The target was a BFN domain-containing protein from Variovorax, possibly just one domain of it. The binding site spanned several β-strands and their neighbouring loops.

Target sequence: MSTAKLRITGPESSPYVLGAPMYLFDGSTHIGILDPVPVNREGTEVHIEHFTPSILVSQQKLEISKLALVEMVMFVAENFTSVQAISLSLSRQVEGYGDGMRLAGARSAFLQSIGAGHIMITPKPDAEHMGHFVVAGLWEYNPTNLAALAAVLEAERQAYYRGREAAAAQAKLSRSDSWVRRLFSRPPPPADANE

Starting minibinder, 83 residues: MSRAEELLEIMRDPEKRRRKGKKILRALRELAEEKGYDLRLYSKDAYMYLAYRLFLEVGKGADFPPEIAKEIGNMLAEEVEKE

The predicted pose of the binder on its target:
């Protein structure tokens, strides 16, 4: 069945209330905050845009953004039955128009993979120099989109926890081994070159 | 005729569409507020996307193809960026 998932709370570990800032954790480790979380008057649409990774995630250079996004969308879909749609807006600067365009394309494909539609890519005025694009989309609640979201979420969870396990094993290996003991053992094989 | 329907008729005419950017933006703000969105909480980019979606909602199917709606949304985004 499902493995460990990111834990989502309101402020100060309170139970989450729709529209409040959303706090994400991996166990006891703070992953980041979604704030603000706009919700329309009827409570039928939620907007996800302003996710700020924690200082710890930034310092460790963890690639959490795809997992965090899908965890937040699934959390809303599962816990707030009034919500019929989740609007999404992703923005990032990179050097160069070509790299920015490539990132926007990858983000568009990712949003499509979770079942989002109505995708719009908008270059910012500084796109020629900063590769700054906005990728927006709408995830509508229905069985097809929920199935797509669940499949991607499972894949993202497994990728993240495998990466975390590999990082933990490497840190343990670096800390505990001496070069003398390694003279008579093989190092772990490097990751497969097929990326 | 609703504000949204009036706006859709303007967008069907390419010449009027090009000239009406500020009026279209104002009308979209009014429509968003009518639908209960708190625009104070949205970034400019999110507001532009919300406006694009509102156009799609009132396009009523085949008479307003998604490709045209995306072009209109991009035009509105560019008009806002000139401000």
């Amino acid at each position: 069945m499902s493995t460990a998932k990111l834990r989502i709370t309101g402020p100060e570990s309170s139970p989450y209330v729709l529209g409040a800032p959303m706090y994400l954790f991996d166990g006891s480790t703070h992953i980041g905050i979604l704030d603000p979380v706009p919700v329309n008057r009827e409570g039928t649409e939620v907007h996800i845009e302003h996710f700020t990774p924690s200082i710890l995630v930034s310092q460790q250079k963890l690639e959490i953004s795809k997992l965090a996004l899908v965890e937040m969308v699934m959390f809303v879909a599962e816990n707030f039955t009034s919500v019929q749609a989740i609007s999404l807006s992703l923005s990032r600067q990179v050097e160069g128009y070509g790299d920015g365009m490539r990132l926007a394309g990858a983000r568009s494909a990712f949003l499509q993979s979770i079942g989002a539609g109505h995708i719009m890519i908008t270059p910012k005025p500084d796109a020629e120099h900063m590769g700054h694009f906005v990728v927006a989309g709408l995830w509508e609640y229905n069985p097809t989109n929920l199935a797509a979201l669940a499949a991607v979420l499972e894949a993202e969870r497994q990728a993240y926890y495998r990466g975390r396990e590999a990082a933990a094993a490497q840190a343990k290996l670096s800390r505990s081994d001496s070069w003398v003991r390694r003279l008579f053992s093989r190092p772990p094989p490097p990751a497969d070159a097929n990326e | 005729m609703s504000r949204a329907e009036e706006l859709l008729e303007i967008m069907r005419d390419p010449e009027k569409r090009r000239r009406k950017g500020k009026k279209i933006l104002r009308a979209l703000r009014e429509l968003a507020e009518e639908k209960g969105y708190d625009l104070r909480l949205y970034s400019k980019d999110a507001y532009m996307y919300l406006a694009y979606r509102l156009f799609l909602e009132v396009g009523k199917g085949a008479d307003f193809p998604p490709e045209i709606a995306k072009e209109i949304g991009n035009m509105l985004a560019e008009e806002v960026e000139k401000e």

All structures and binding outcomes here were computed, and none was measured.

The first design carried G36E, in a binder loop where Gly36 made a backbone-to-backbone hydrogen bond with target Arg41. It scored far below the start and was dropped. No reliable binding pose emerged. Glycine can adopt backbone angles that other residues resist, so glutamate may have distorted this loop.

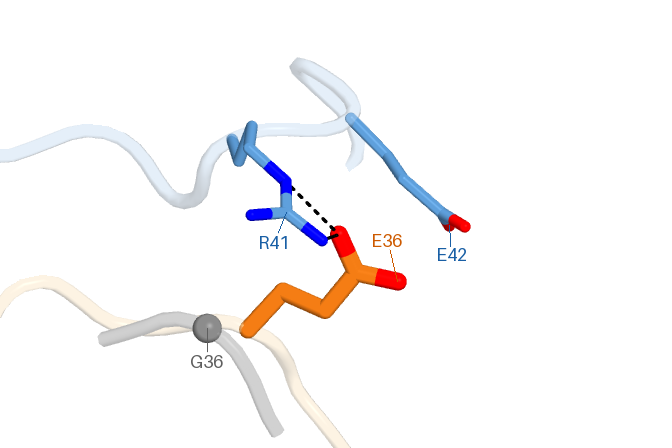
G36E near target Arg41 and Glu42, with the old side chain gray, the new one orange and target residues blue. Dashes in these pictures mark polar contacts in a single prediction; only those that persist from model to model count as bonds in the text.

R53N replaced a helix 3 arginine that formed a salt bridge with target Glu45 and lay against target Leu138. It was predicted to weaken binding greatly, and the binder's placement became uncertain. Short, neutral asparagine probably could not supply either the reach or the charge.

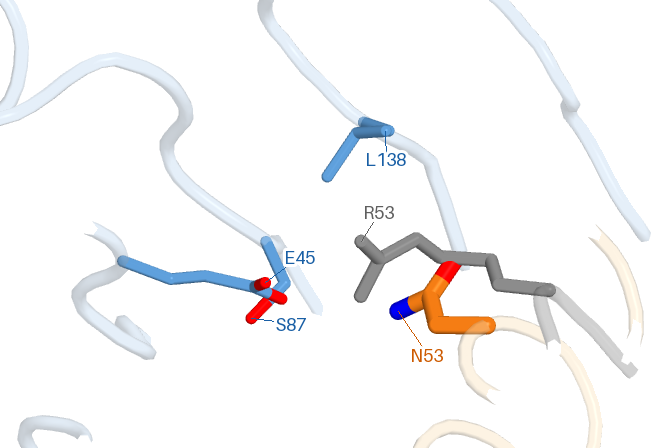
R53N with target Glu45, Ser87 and Leu138.

The next design put lysine at that position, R53K, alongside S43P in a loop serine that hydrogen-bonded to target Glu49. The calculation strongly disfavored the pair and gave no trustworthy complex. Lysine kept the charge but lacked arginine's broad hydrogen-bonding tip, while proline removed a hydroxyl and constrained the backbone. Either could have been responsible.

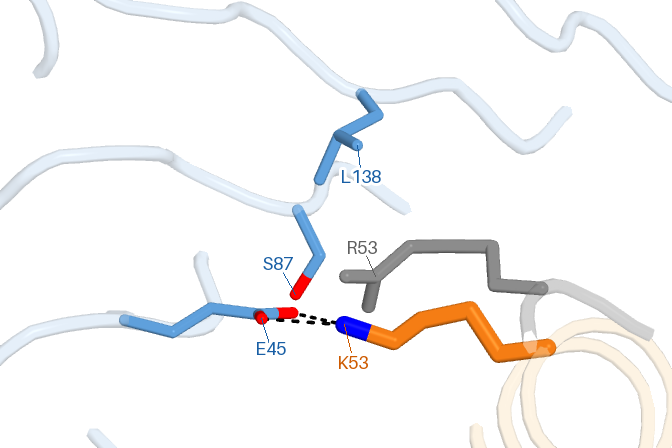
R53K with target Glu45, Ser87 and Leu138.

Y42H, L50P and N74S came together. The binder's loop residue Tyr42 rested against target Pro38 and His47, its Leu50 had no consistent target contact, and its Asn74 grazed target Thr122. This design scored far below the start, without a dependable pose. Proline inside helix 3 was a natural suspect, since it interrupts helical hydrogen bonding, but its effect was not isolated.

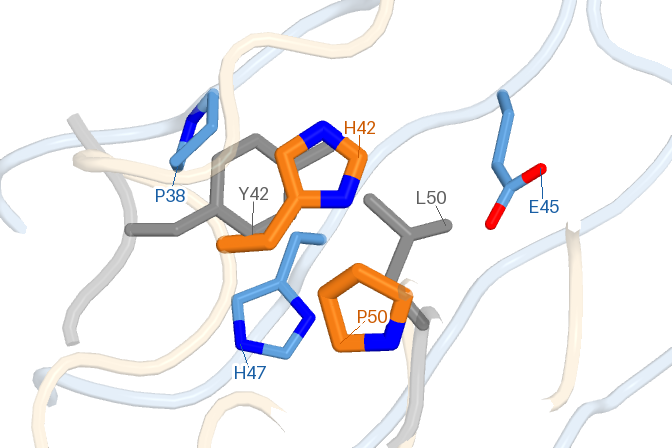
Y42H and L50P with target Pro38, Glu45 and His47.

Another design combined G61D in helix 3 with N74Q and M75L in helix 4. Of the original residues, only Asn74 reached the target, brushing Thr122. The set was predicted to strengthen binding and became the running best. Binder Gln74 now leaned on target Met120, while the other two stayed off the interface. Glutamine's extra length may have helped, although the credit belonged to the group.

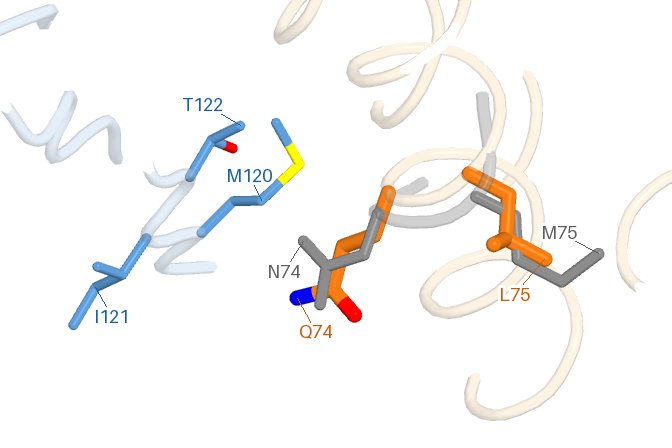
N74Q and M75L with target Met120, Ile121 and Thr122.

On that background came R40S, Y49F and G59A. Binder Arg40 and Gly59 had no regular target partners. Tyr49, in binder helix 3, lay over target Met120, Ala136 and Gly137 and hydrogen-bonded to the target backbone at His118 and Leu138. The calculation favored the combination, and all three were carried forward. Phe49 lost the hydrogen bonds but extended its packing to target Ser87 and Leu138, and binder Met48 met target Met120. Broader packing may have offset the missing hydroxyl, or the other mutations may have supplied the gain.

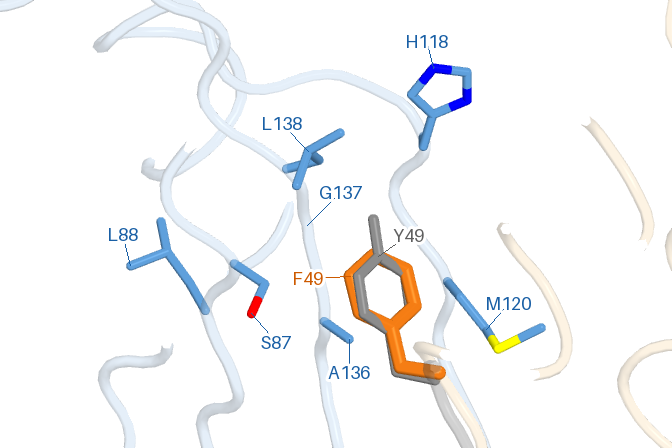
Y49F among target Ser87, His118, Met120, Ala136, Gly137 and Leu138.

K23E reversed the charge of a helix 2 residue with no persistent target contact. It scored above the running best and was kept. Binder Glu23 had no such contact either, so the contacts left the improvement unexplained.

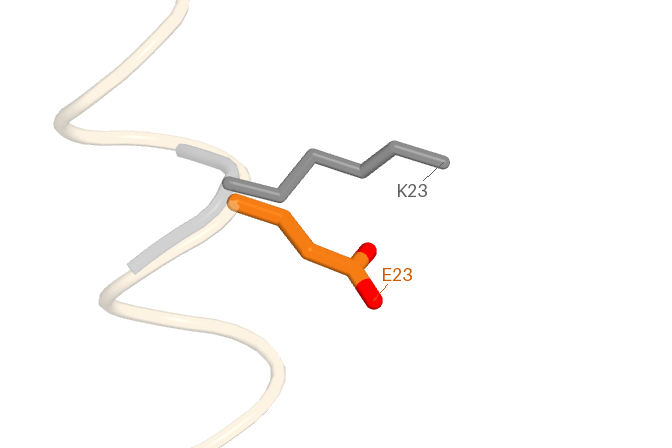
K23E, with no target residue near enough to be drawn.

D45A trimmed a helix 3 aspartate that paired with target Lys124 and touched target Val134, but also sat near the negative target Glu49. Predicted binding was essentially unchanged, and the aspartate stayed. Alanine retained only the Val134 contact, and binder Phe49 lost a contact with target His118. Removing an attraction and a repulsion together may have cancelled out.

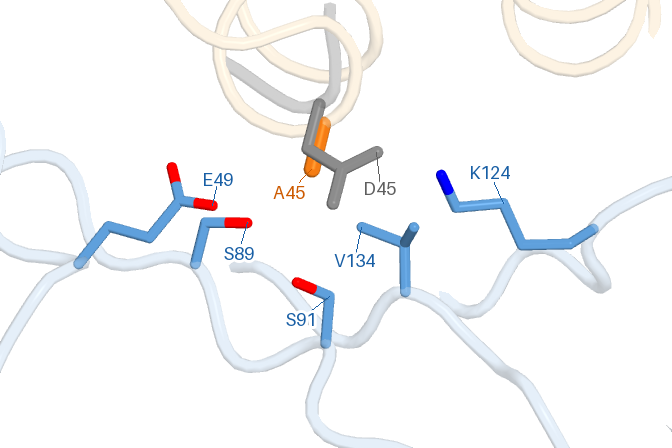
D45A with target Glu49, Lys124 and Val134.

Y47Q and F49Y both fell in helix 3. Binder Tyr47 had no consistent target partner, while Phe49 covered target Ser87, His118, Met120 and Ala136 through Leu138. The pair was predicted to strengthen binding and became the running best. The restored Tyr49 again hydrogen-bonded to the backbone of target His118 and Leu138, and binder Tyr42 regained contact with target His47. The hydroxyl plausibly suited that backbone, but both directions of this swap had now appeared in favored designs, so Y47Q could have mattered as much.

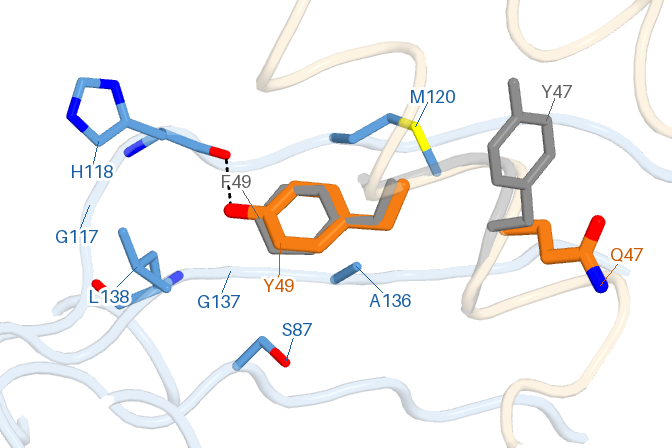
F49Y and Y47Q with target His118, Met120, Ala136 and Leu138.

Y49L, R53M and Q74F then replaced that tyrosine, the arginine paired with target Glu45, and a glutamine that by now hydrogen-bonded to target Thr122 and the backbone of target Ile121. The design scored far below the running best. All three new side chains still met the target: leucine at Ser87, Ala136 and Gly137, methionine at Leu138, and phenylalanine at Met120. However, the hydrogen bonds and salt bridge at these positions were gone, as was binder Glu81's packing against target Lys124. Nonpolar contact apparently could not replace them all.

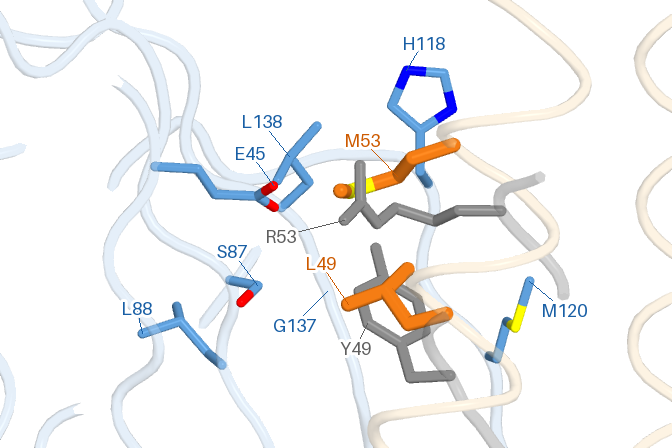
Y49L and R53M with target Glu45, Ser87, Gly137 and Leu138.

I10M, Y49F and Q74E altered a helix 1 residue outside the interface, plus the hydrogen-bonding tyrosine and glutamine. The result was about level with the running best and was not adopted. Binder Phe49 packed without hydrogen bonds, and Glu74 only skimmed target Ile121 and Thr122. Meanwhile binder Tyr52 reached target Ile119, and binder Lys70 hydrogen-bonded to that residue's backbone, possibly compensating.

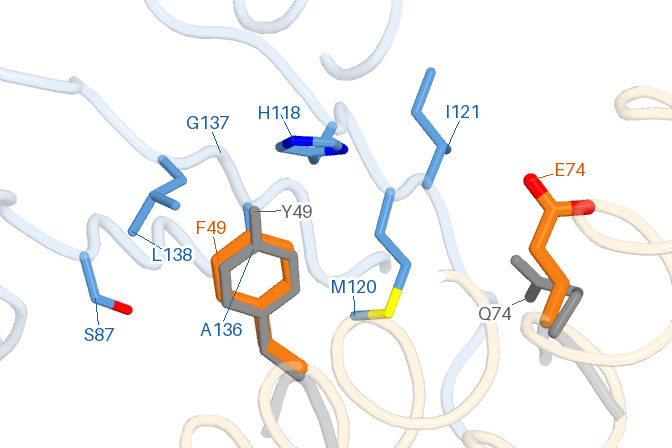
Y49F and Q74E with target His118, Met120, Ile121 and Leu138.

E34Y, Q74Y and E81D followed. In the binder, Glu34 of helix 2 made a backbone hydrogen bond to target Arg41, Gln74 bonded to target Ile121 and Thr122, and Glu81 of helix 4 lay against target Lys124 and Pro125, salt-bridging the lysine. The calculation disfavored this design. Most interactions survived, but Tyr74 exchanged the Thr122 bond for contact with target Met120, and Asp81 kept the salt bridge without packing against the lysine. The shorter acid or the bulkier ring may have fitted less well.

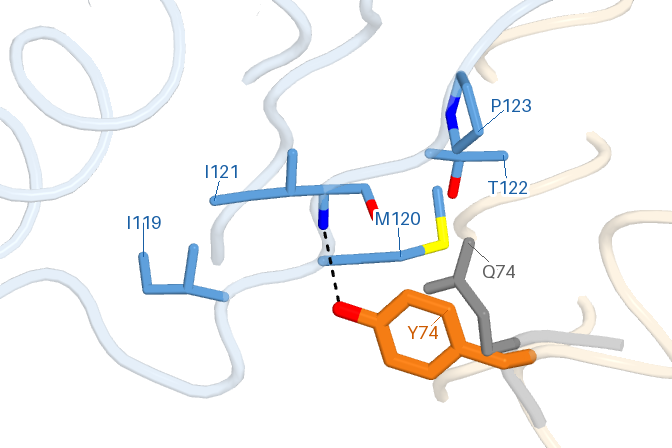
Q74Y with target Met120, Ile121 and Thr122.

Y49N, R53Y and A77L changed the ring lying over target Ala136 and Gly137, the partner of target Glu45, and a helix 4 alanine lightly touching target Met120 and Thr122. They were predicted to weaken binding sharply, and no convincing pose remained. Losing both the ring at 49 and the charge at 53 was a plausible cause, though leucine might also have crowded the interface.

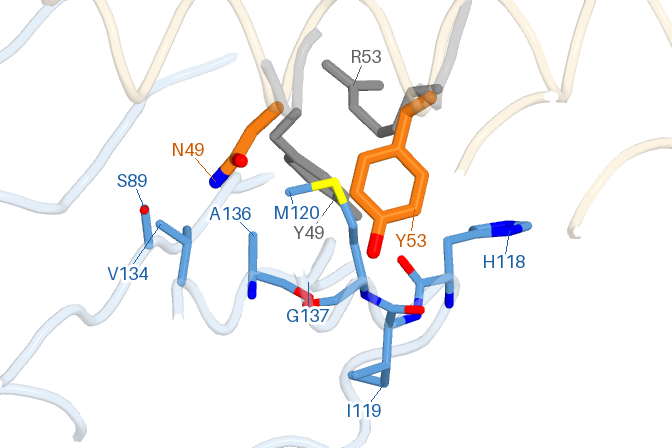
Y49N and R53Y, laid onto the earlier design's pose, with target His118, Met120, Ala136 and Gly137.

L41M and R53H paired a change to the loop leucine resting on target Pro38 with another replacement of the salt-bridging arginine. The design scored below the running best. Methionine preserved the Pro38 contact, whereas histidine lost target Glu45 and only grazed target His118 and Leu138. Binder Tyr52 and Leu56 picked up target Ile119 and His118, respectively, but the missing salt bridge probably outweighed those additions.

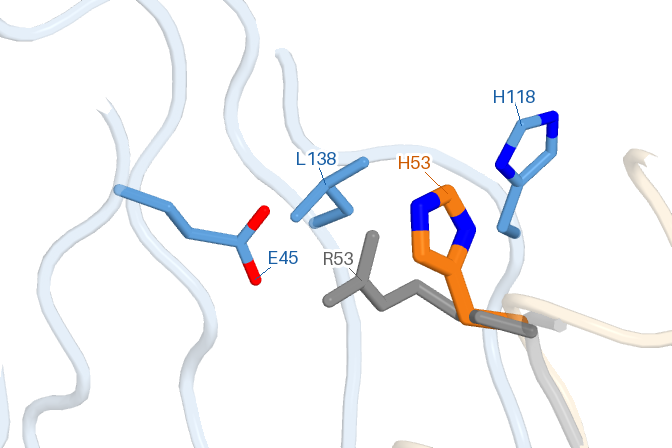
R53H with target Glu45, His118 and Leu138.

D13N neutralized a loop aspartate that made no lasting contact with the target. It was predicted to weaken binding and was discarded. The asparagine also stayed clear of the target, yet contacts shifted elsewhere. Binder Tyr49 lost target Ser87, Gln74 lost its bond to target Ile121, and Glu81 stopped packing against target Lys124, while binder Met48 gained target Met120. How this mutation produced those shifts was unclear.

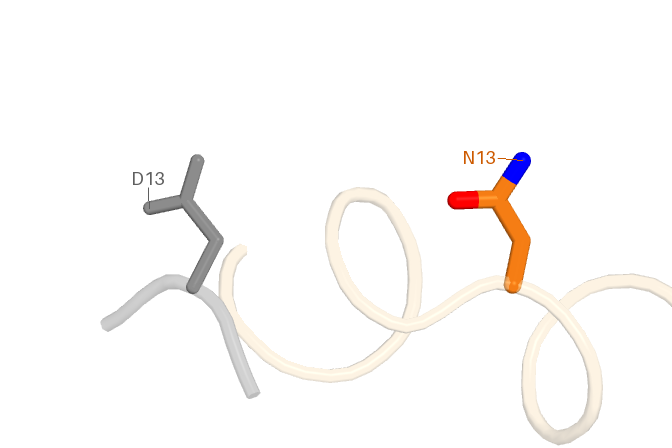
D13N, with the old binder laid onto the new pose and no target residue close enough to show.

Q74I removed the amide that hydrogen-bonded to target Ile121 and Thr122. It scored about the same as the running best, so glutamine was retained. Isoleucine made only marginal contact with those residues, suggesting that the hydrogen bonds contributed little net benefit.

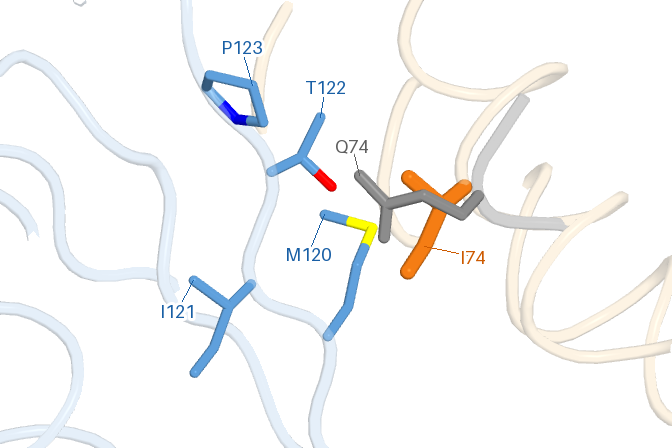
Q74I with target Met120, Ile121, Thr122 and Pro123.

The best design overall was the one produced by Y47Q and F49Y. It scored far above the start, had a confidently predicted interface, and differed from the start by K23E, R40S, Y47Q, G59A, G61D, N74Q and M75L.

Final sequence: MSRAEELLEIMRDPEKRRRKGKEILRALRELAEEKGYDLSLYSKDAQMYLAYRLFLEVAKDADFPPEIAKEIGQLLAEEVEKE

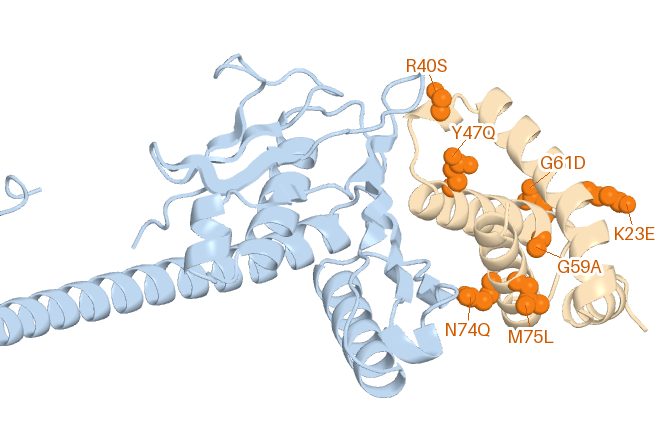
The final complex, with the target pale blue, the binder pale orange and side chains changed from the start as orange spheres.

For this target, the predictions favored keeping the starting interface's core. That meant arginine at binder position 53, reaching target Glu45 and Leu138, and an aromatic ring at 49, tyrosine or phenylalanine, over target Met120, Ala136 and Gly137. They also favored binder Gly36 against the backbone of target Arg41. Binder Tyr37, Leu41, Tyr42 and Ser43 completed that loop's contacts, though none was tested alone.

Binder position 45 tolerated alanine, and 74 accepted glutamine or isoleucine. Away from the interface, glutamate at 23 and aspartate at 13 were preferred. The changes to avoid, by these predictions, were replacing Arg53 or Gly36 and, less certainly because they came in combinations, removing the ring at 49, adding one at 74, or putting proline at 43 or 50.